The target is a nucleoside hydrolase from Pseudomonas, a member of an enzyme family that splits nucleosides into base and ribose. The site combines a largely hydrophobic helical surface with an exposed β-strand edge.

Target sequence: MAAALRLNPEIAKRMTLIWIGGGSYPHCGWEYNLATDVAAARIVIEQSMIPIWQIPQNAYRQMQFSVAELQDRMRPISDFSAWIYEKFTNPPSFVDIGGAWPPGDSPTVLLSAISQESSQYKERPALRIETDGSYGEPVGDGRMVRVYEQLDARLTFEDFLSLMRIHATKG

Starting binder, 73 residues: GKTPEEEFEELYQLKFDFQREAGEIPENDVPVPILREREGFLSPNFVILLNVPADEDEESVEELKEIVRALVQ

Predicted structure:
């Protein structure tokens, strides 16, 4: 992201970034997606004016599915949905939430943020990103980020299942 | 068959088609989903909405998408 933005600044004016990552504003601790991409996040937030629609941890953790729901409803749809099921039910070893894992990175969660009636957000001053992935001082100069605070988990899950079923019938 | 990347891109496109029919996405915006592998799991943790002039031909739109994908490599 960073080097290409320096080479092609005009394309940044055509972009909006919808991103799942970061901790709760303003003083949240470590968050996995941000902590693993600190350098990229700094460039987009601090060195560009690309509009950002952020879905932070407090919002995407609202999307929780049980293993039973996934096994019953997601796994049987297609080979692709079965592959997703295996990835969700075999998380990294540091995850221990009783066999349930929020699918914060799912396509449906990203796209549900677009609907104004199914989500809530606030515009907030952008904060610098510290080396450890935490938030720092405001960037300044009017740099704002759209920060989502609520998503509709029931709608997101049912929409995701329906999309996978429709996709599977189209080949 | 299809790779997981191809499957996710088709799923994203299907979702955007529904959202566009509902009037929730600007007519000229196109999605560019960015998939990243993290700890052995392919994760679509962000999408770029790219604004494209309404009269651009299909080849020009695909060229712009490739430029955006190169930006994130």
């Amino acid at each position: 992201m960073a080097a290409a933005l320096r080479l092609n600044p005009e394309i940044a004016k055509r972009m909006t970034l919808i991103w799942i990552g970061g901790g709760s504003y303003p003083h949240c601790g470590w968050e996995y997606n941000l902590a693993t991409d600190v350098a990229a996040a700094r460039i987009v937030i601090e060195q560009s004016m690309i509009p950002i629609w952020q879905i932070p941890q407090n919002a995407y953790r609202q999307m929780q599915f049980s293993v039973a729901e996934l096994q019953d409803r997601m796994r049987p749809i297609s080979d692709f949905s079965a592959w997703i099921y295996e990835k969700f039910t075999n998380p990294p070893s540091f995850v221990d939430i009783g066999g349930a894992w929020p699918p914060g990175d799912s396509p449906t969660v990203l796209l549900s943020a677009i609907s104004q009636e199914s989500s809530q957000y606030k515009e907030r001053p952008a904060l610098r990103i510290e080396t450890d992935g935490s938030y720092g001082e405001p960037v300044g100069d009017g740099r704002m980020v759209r920060v989502y605070e609520q998503l509709d988990a029931r709608l997101t899950f049912e929409d995701f299942l329906s999309l996978m079923r429709i996709h599977a019938t189209k080949g | 068959g299809k790779t997981p990347e191809e499957e996710f891109e088709e799923l994203y496109q299907l979702k955007f088609d529904f959202q566009r029919e509902a009037g929730e996405i600007p007519e000229n915006d196109v999605p560019v989903p960015i998939l990243r592998e993290r700890e052995g799991f392919l994760s679509p943790n962000f999408v770029i909405l790219l604004n494209v002039p309404a009269d651009e031909d299909e080849e020009s739109v695909e060229e712009l998408k490739e430029i955006v994908r190169a930006l994130v490599q």

The binder lays its first helix across target residues including F80, W83, L111 and L163. Its second strand pairs backbone to backbone with the target stretch from R14 to I20, and its second helix lies near the target's N-terminus.

Every structure and binding effect here is inferred by computation, and none has been observed experimentally. Each variant is built on the best design so far, the incumbent, and compared with it. Mutations always refer to the binder.

## Variant 1: E7Q

Binder E7, in the first helix, rests on target F80 and hydrogen-bonds to target H167. The E7Q variant's predicted affinity stays about level with the incumbent's.

Q7 keeps the F80 contact but drops the hydrogen bond, while binder E10 forms one to H167. That handover may compensate for the loss.

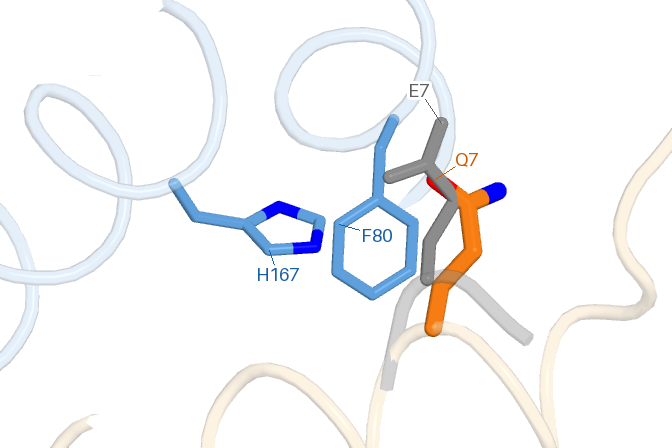
E7Q beside target F80 and H167, with the old side chain in gray, the new one in orange and target residues in blue. Here and below, any dashes link polar atoms that lie close in one sampled model; the text follows the consensus of the predictions, so the two can differ.

## Variant 2: F18L

Further along that helix, F18 leans against target L163 and I166. The computed verdict on F18L is neutral.

The smaller leucine only grazes those two residues, which suggests that the ring's contact with them adds little.

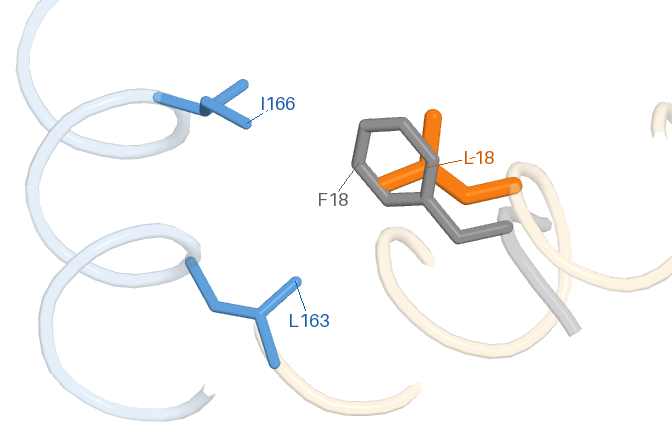
F18L with target L163 and I166.

## Variant 3: F46N

F46, on the pairing strand, covers target L17 and W19. For the F46N variant, modelled affinity stays roughly where the incumbent's is.

Asparagine still meets L17 but no longer reaches W19. The strand pairs through its backbone, which may be why an aromatic side chain is dispensable here.

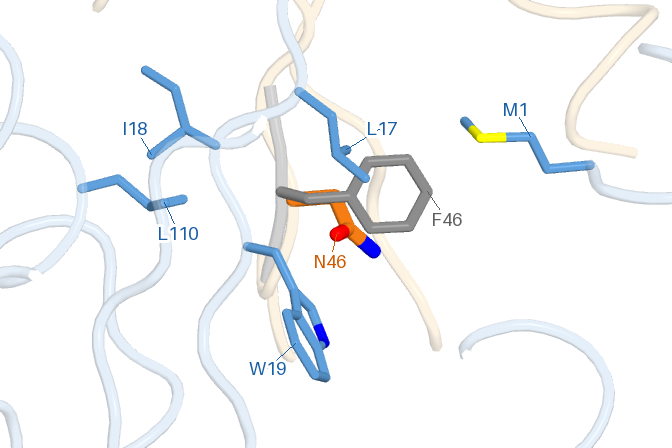
F46N among target M1, L17, I18, W19 and L110.

## Variant 4: V72F

V72, near the end of the second helix, touches target M1. With V72F in place, the binder is predicted to outbind the incumbent.

F72 keeps the M1 contact, and three more appear: binder V68 with target M15, binder I48 with target L17, and binder Q19 with target S115. The larger hydrophobic group probably helps this end of the binder settle against a nonpolar patch. V72F is carried forward.

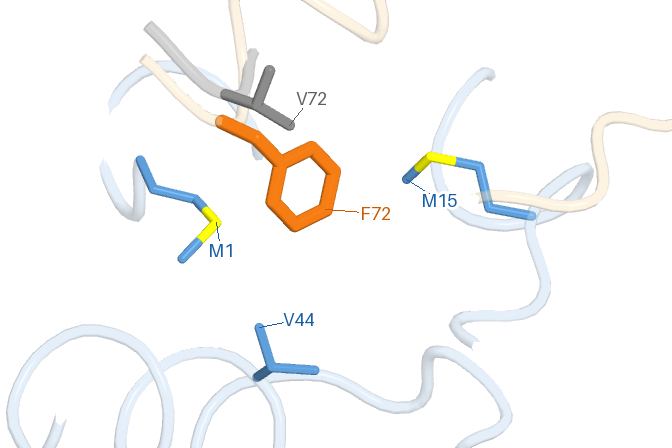
V72F near target M1, M15 and V44.

## Variant 5: Y12F

Y12, in the first helix, sits against target P107, L110 and L111. Think of Y12F as a neutral mutation for predicted binding.

Phenylalanine retains all three contacts, so the hydroxyl seems to contribute little in this design.

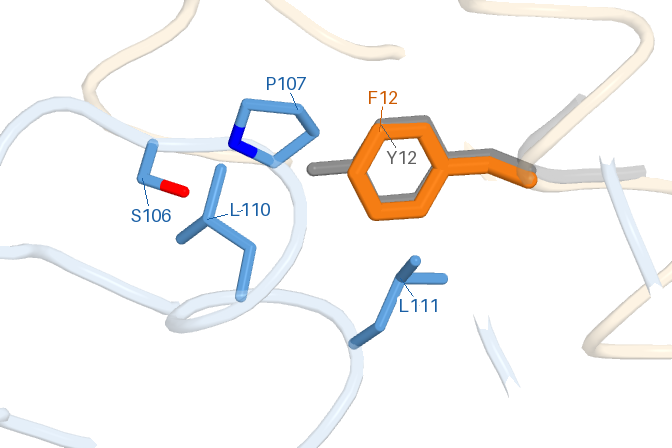
Y12F with target S106, P107, L110 and L111.

## Variant 6: Q19V

Q19, late in the first helix, contacts target S115. The Q19V variant's computed affinity is about the same as the incumbent's.

Valine just brushes target I114, while binder E24 picks up target Q116. The S115 contact appears easy to give up.

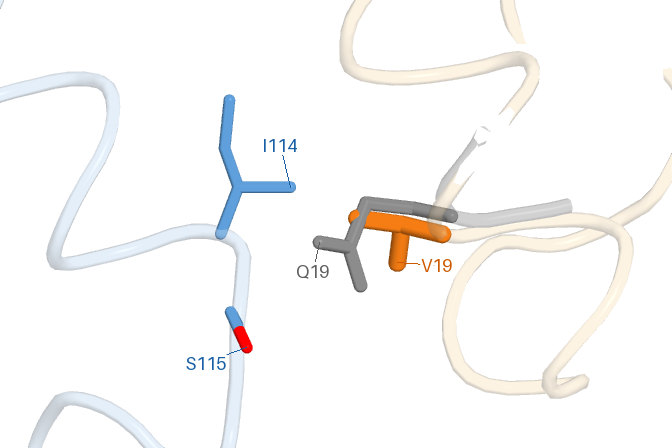
Q19V next to target I114 and S115.

## Variant 7: P44Q

P44, on the pairing strand, makes only glancing contact with target D105 and L110. P44Q comes out neutral in the prediction.

Glutamine is similarly loose, skimming target G104 and D105. Neither side chain engages the target much, so there is probably little to lose in the exchange.

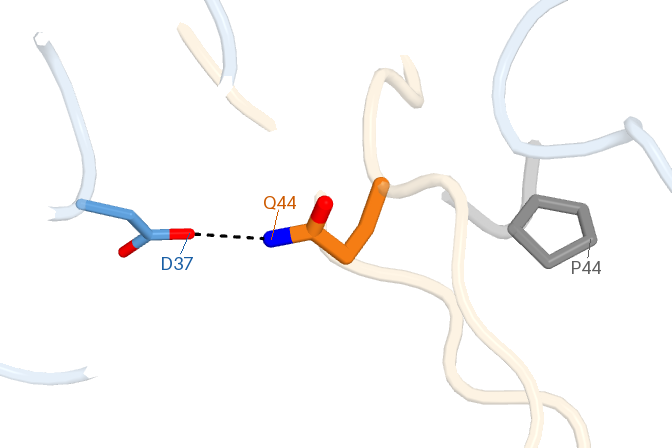
P44Q near target D37, with the old binder laid onto the new pose.

## Variant 8: Y12V

This mutation removes the whole ring that Y12 sets against target P107, L110 and L111. For the Y12V variant, predicted affinity holds level with the incumbent's.

Valine keeps P107 and L111 but loses L110, and binder Q19 gains a hydrogen bond to the target L111 backbone. Taken with Y12F, this suggests that a modest hydrophobic group is enough at position 12.

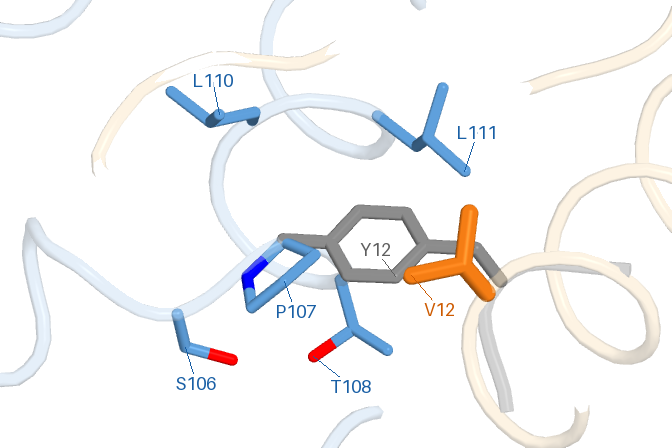
Y12V among target S106, P107, T108, L110 and L111.

## Variant 9: L11Y, N45E, L49M

In the first helix, L11 nestles against target F160, L163 and M164. On the strand, N45 pairs with the backbone of target I20, while L49 pairs with target T16 and also touches T16, I18 and W53. With all three mutations in place, the binder is expected to match the incumbent.

Y11 keeps the same three partners, and both backbone pairings survive. E45 adds target N33, while M49 retains only I18 among its packing partners. The mutations could each be harmless, or their effects could cancel.

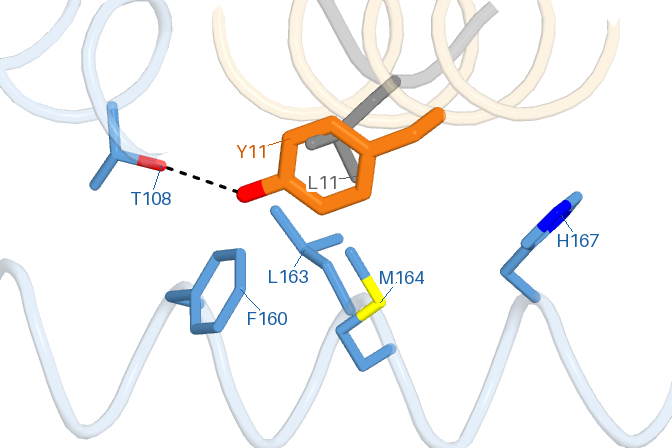
L11Y with target T108, F160, L163, M164 and H167.

## Variant 10: L42Q

L42, early in the pairing strand, lies against target W83. In the model, L42Q is an even trade for binding.

Glutamine also meets W83. Its methylene groups can plausibly stand in for leucine against the indole.

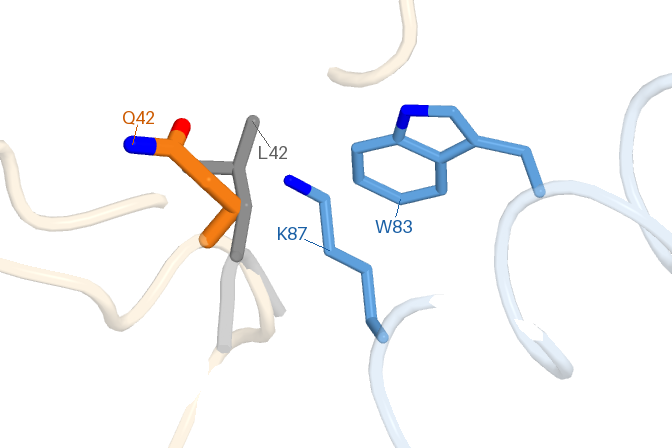
L42Q beside target W83 and K87.

## Variant 11: L50W

L50, toward the strand's far end, rests along target R14. The L50W variant's predicted affinity sinks below the incumbent's.

Tryptophan contacts both R14 and target M15, but the neighboring binder L49 loses its packing with target T16. The bulky ring may disturb the fit of the paired strands, despite touching more of the target.

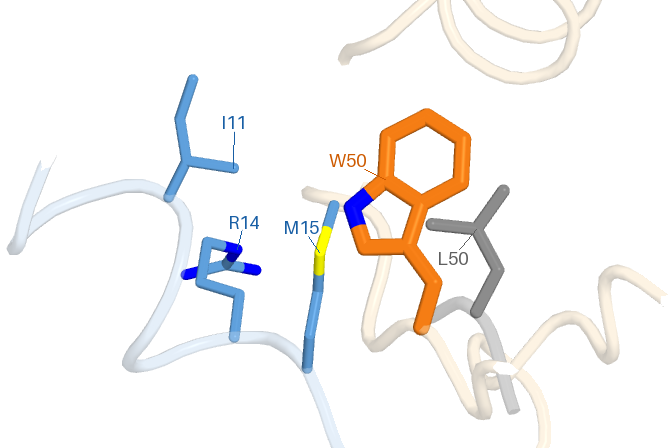
L50W near target I11, R14 and M15.

## Variant 12: I48L

I48, in the middle of the strand, contacts target M15 and L17. The computed verdict on I48L is a loss.

Leucine keeps both partners, so the local contacts do not explain the drop. One possibility is that β-branched isoleucine, which favors strand conformations, holds this segment in better shape for pairing.

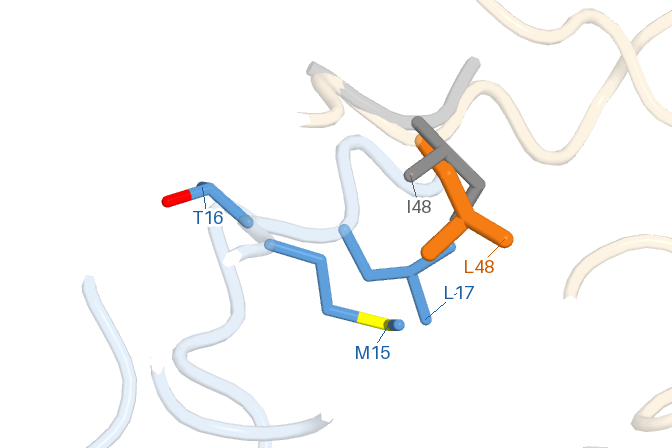
I48L against target M15, T16 and L17.

## Variant 13: I25F, R38I, V47Y

I25, in a loop, touches target I114, and R38, on the first strand, hydrogen-bonds to target T36. V47 pairs with the backbone of target I18 and contacts target L110. For this triple variant, modelled affinity falls relative to the incumbent.

F25 moves to target W53 and L111, and I38 meets target Y32 but cannot make the old hydrogen bond. Y47 keeps its pairing and trades L110 for I18 and L111. Binder L11, Y12 and F16 each lose a hydrophobic contact, so the new rings may be crowding the first helix, though no single mutation can be blamed.

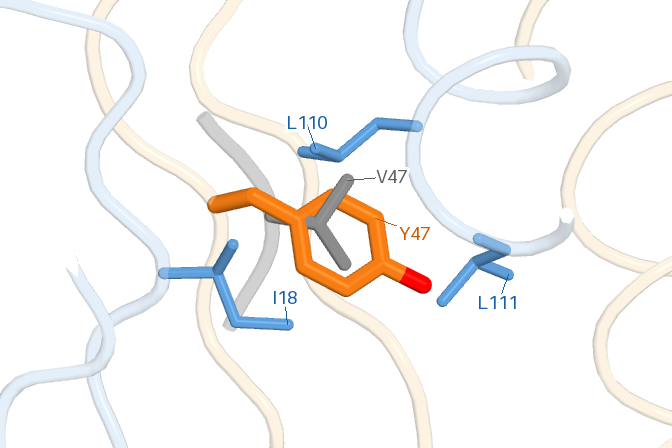
V47Y with target I18, L110 and L111.

## Variant 14: E7L, K15I, V47I

E7 touches target F80 and hydrogen-bonds to target H167. K15, also in the first helix, lies across target L111 and L163 and forms a salt bridge with target D159. V47 pairs with target I18 and contacts L110. With these mutations in place, the binder is predicted to underperform the incumbent by a wide margin.

The complex cannot be modelled reliably, so there are no new contacts to interpret. Isoleucine cannot form the D159 salt bridge, which makes K15I a suspect, particularly as E7Q gives up its hydrogen bond without apparent cost. The three effects remain unseparated, however.

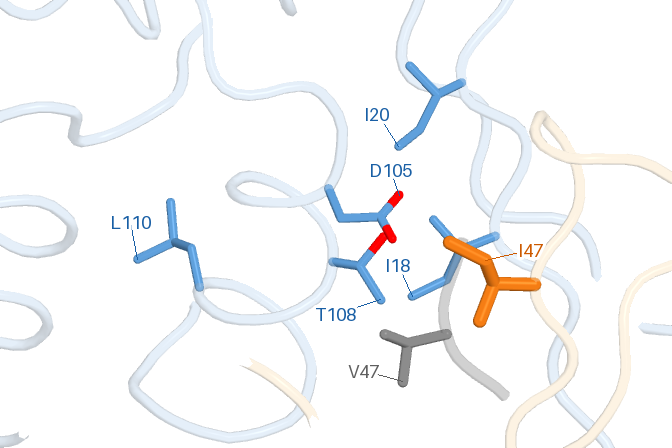
V47I with target I18, I20, D105, T108 and L110.

## Variant 15: L49Q

L49 pairs with the backbone of target T16 and makes packing contacts with T16, I18 and W53. Think of L49Q as an upgrade to predicted binding.

Glutamine keeps the pairing but sheds all three packing contacts. Elsewhere, binder F41 gains target F88 and binder E24 gains target Q116, while binder L11 loses target F160. These shifts do not clearly explain the gain, although a polar side chain may suit a partly exposed spot beside T16. L49Q joins V72F in the incumbent.

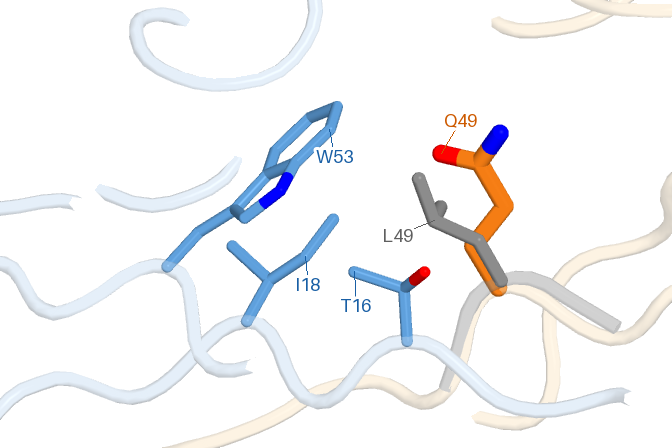
L49Q near target T16, I18 and W53.

## Variant 16: F41Y, N45D, F46K

All three positions lie on the pairing strand. F41 touches target F88 and D105, N45 pairs with target I20, and F46 covers target L17 and W19. This variant's predicted affinity rises above the incumbent's.

Y41 now meets target W83, K87 and F88. K46 keeps L17 and W19 and adds a salt bridge to target D37, a good use of lysine's nonpolar stem and charged tip. D45 stays paired, though it brings a like charge close to D37. Binder Y12 also gains a hydrogen bond to the target P107 backbone, and binder R36 gains bonds to target N33 and T36.

The salt bridge and the wider contact at position 41 are plausible contributors, but neither is tested alone. All three mutations are carried forward.

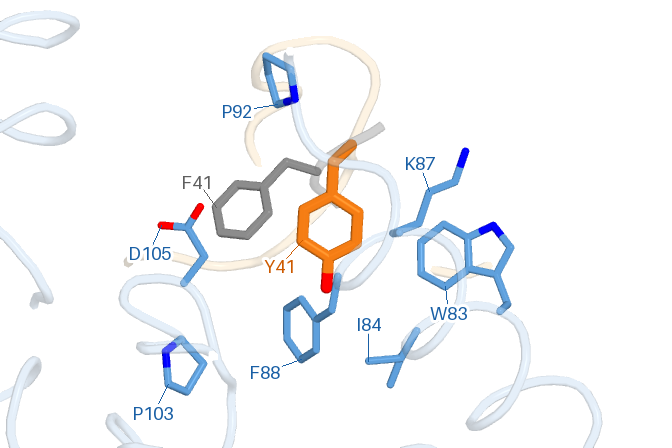
F41Y among target W83, I84, K87, F88, P92, P103 and D105.

## Variant 17: K2E

K2, in the N-terminal loop, is only in passing contact with target H167 and G171. The prediction for K2E is neutral.

Glutamate makes no lasting contact with the target. The position is probably too peripheral for a charge reversal to matter.

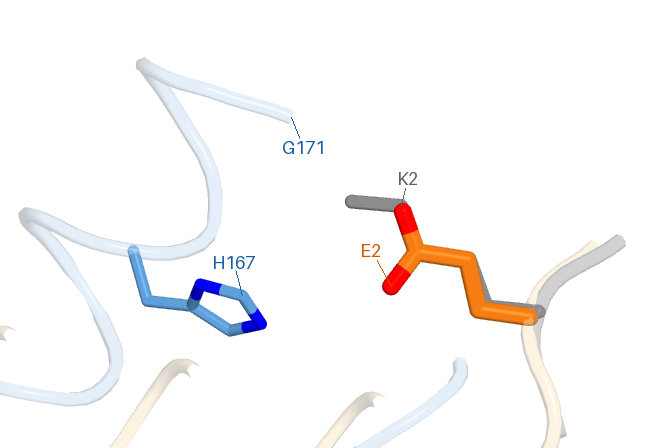
K2E near target H167 and G171.

## Variant 18: K2E, F18Y, Q19L

K2 skims target H167 and G171, F18 leans on target L163 and I166, and Q19 now touches target I114. For this variant, computed affinity drops below the incumbent's.

E2 is again detached, while Y18 and L19 keep their predecessors' partners. Binder Y12 loses its hydrogen bond to the target P107 backbone, and binder R36 loses its bond to target N33 and its packing with D37. K2E alone is neutral, which points to F18Y, Q19L or the combination, though their own contacts show no obvious fault.

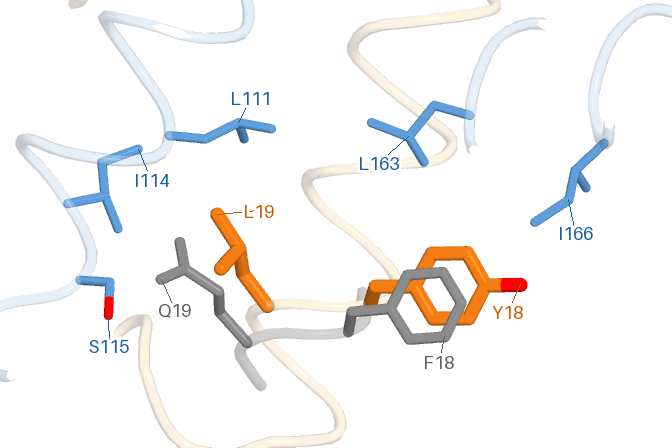
F18Y and Q19L with target L111, I114, S115, L163 and I166.

## The best design

The best design is variant 16, carrying F41Y, N45D, F46K, L49Q and V72F. It is predicted to bind far better than the starting design, with a confidently modelled interface.

Final sequence: GKTPEEEFEELYQLKFDFQREAGEIPENDVPVPILREREGYLSPDKVIQLNVPADEDEESVEELKEIVRALFQ

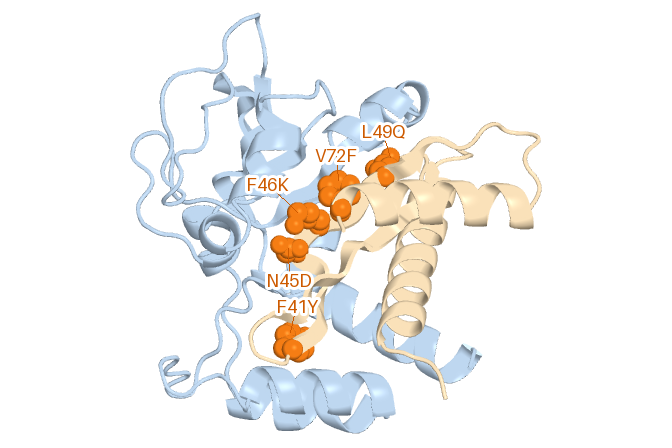
The whole final complex, with the target in pale blue, the binder in pale orange and side chains that differ from the start as orange spheres.

## What this target wants

The predictions favor a first helix with a hydrophobic face. Binder F8 covers target F80, W83, I84 and P107, binder L11 and L14 meet the surface around target L163, and binder K15 adds a salt bridge to target D159. Position 12 accepts aromatic or smaller nonpolar side chains.

They also favor intact backbone pairing through binder positions 45, 47, 49 and 51. Along that strand, the preferred residues are isoleucine at 48, glutamine at 49 and leucine over tryptophan at 50. Y41, D45 and K46 are favored as a set, with the lysine reaching target D37. In the second helix, phenylalanine beats valine at 72, and in the final model it contacts target M1, M15 and V44.

Binder positions 2, 42 and 44 tolerate the substitutions tried. Avoid L50W and I48L, and be wary of the losing combinations, especially the one that makes E7 and K15 hydrophobic while enlarging V47. Added bulk or hydrophobicity alone is a poor guide to predicted binding at this site.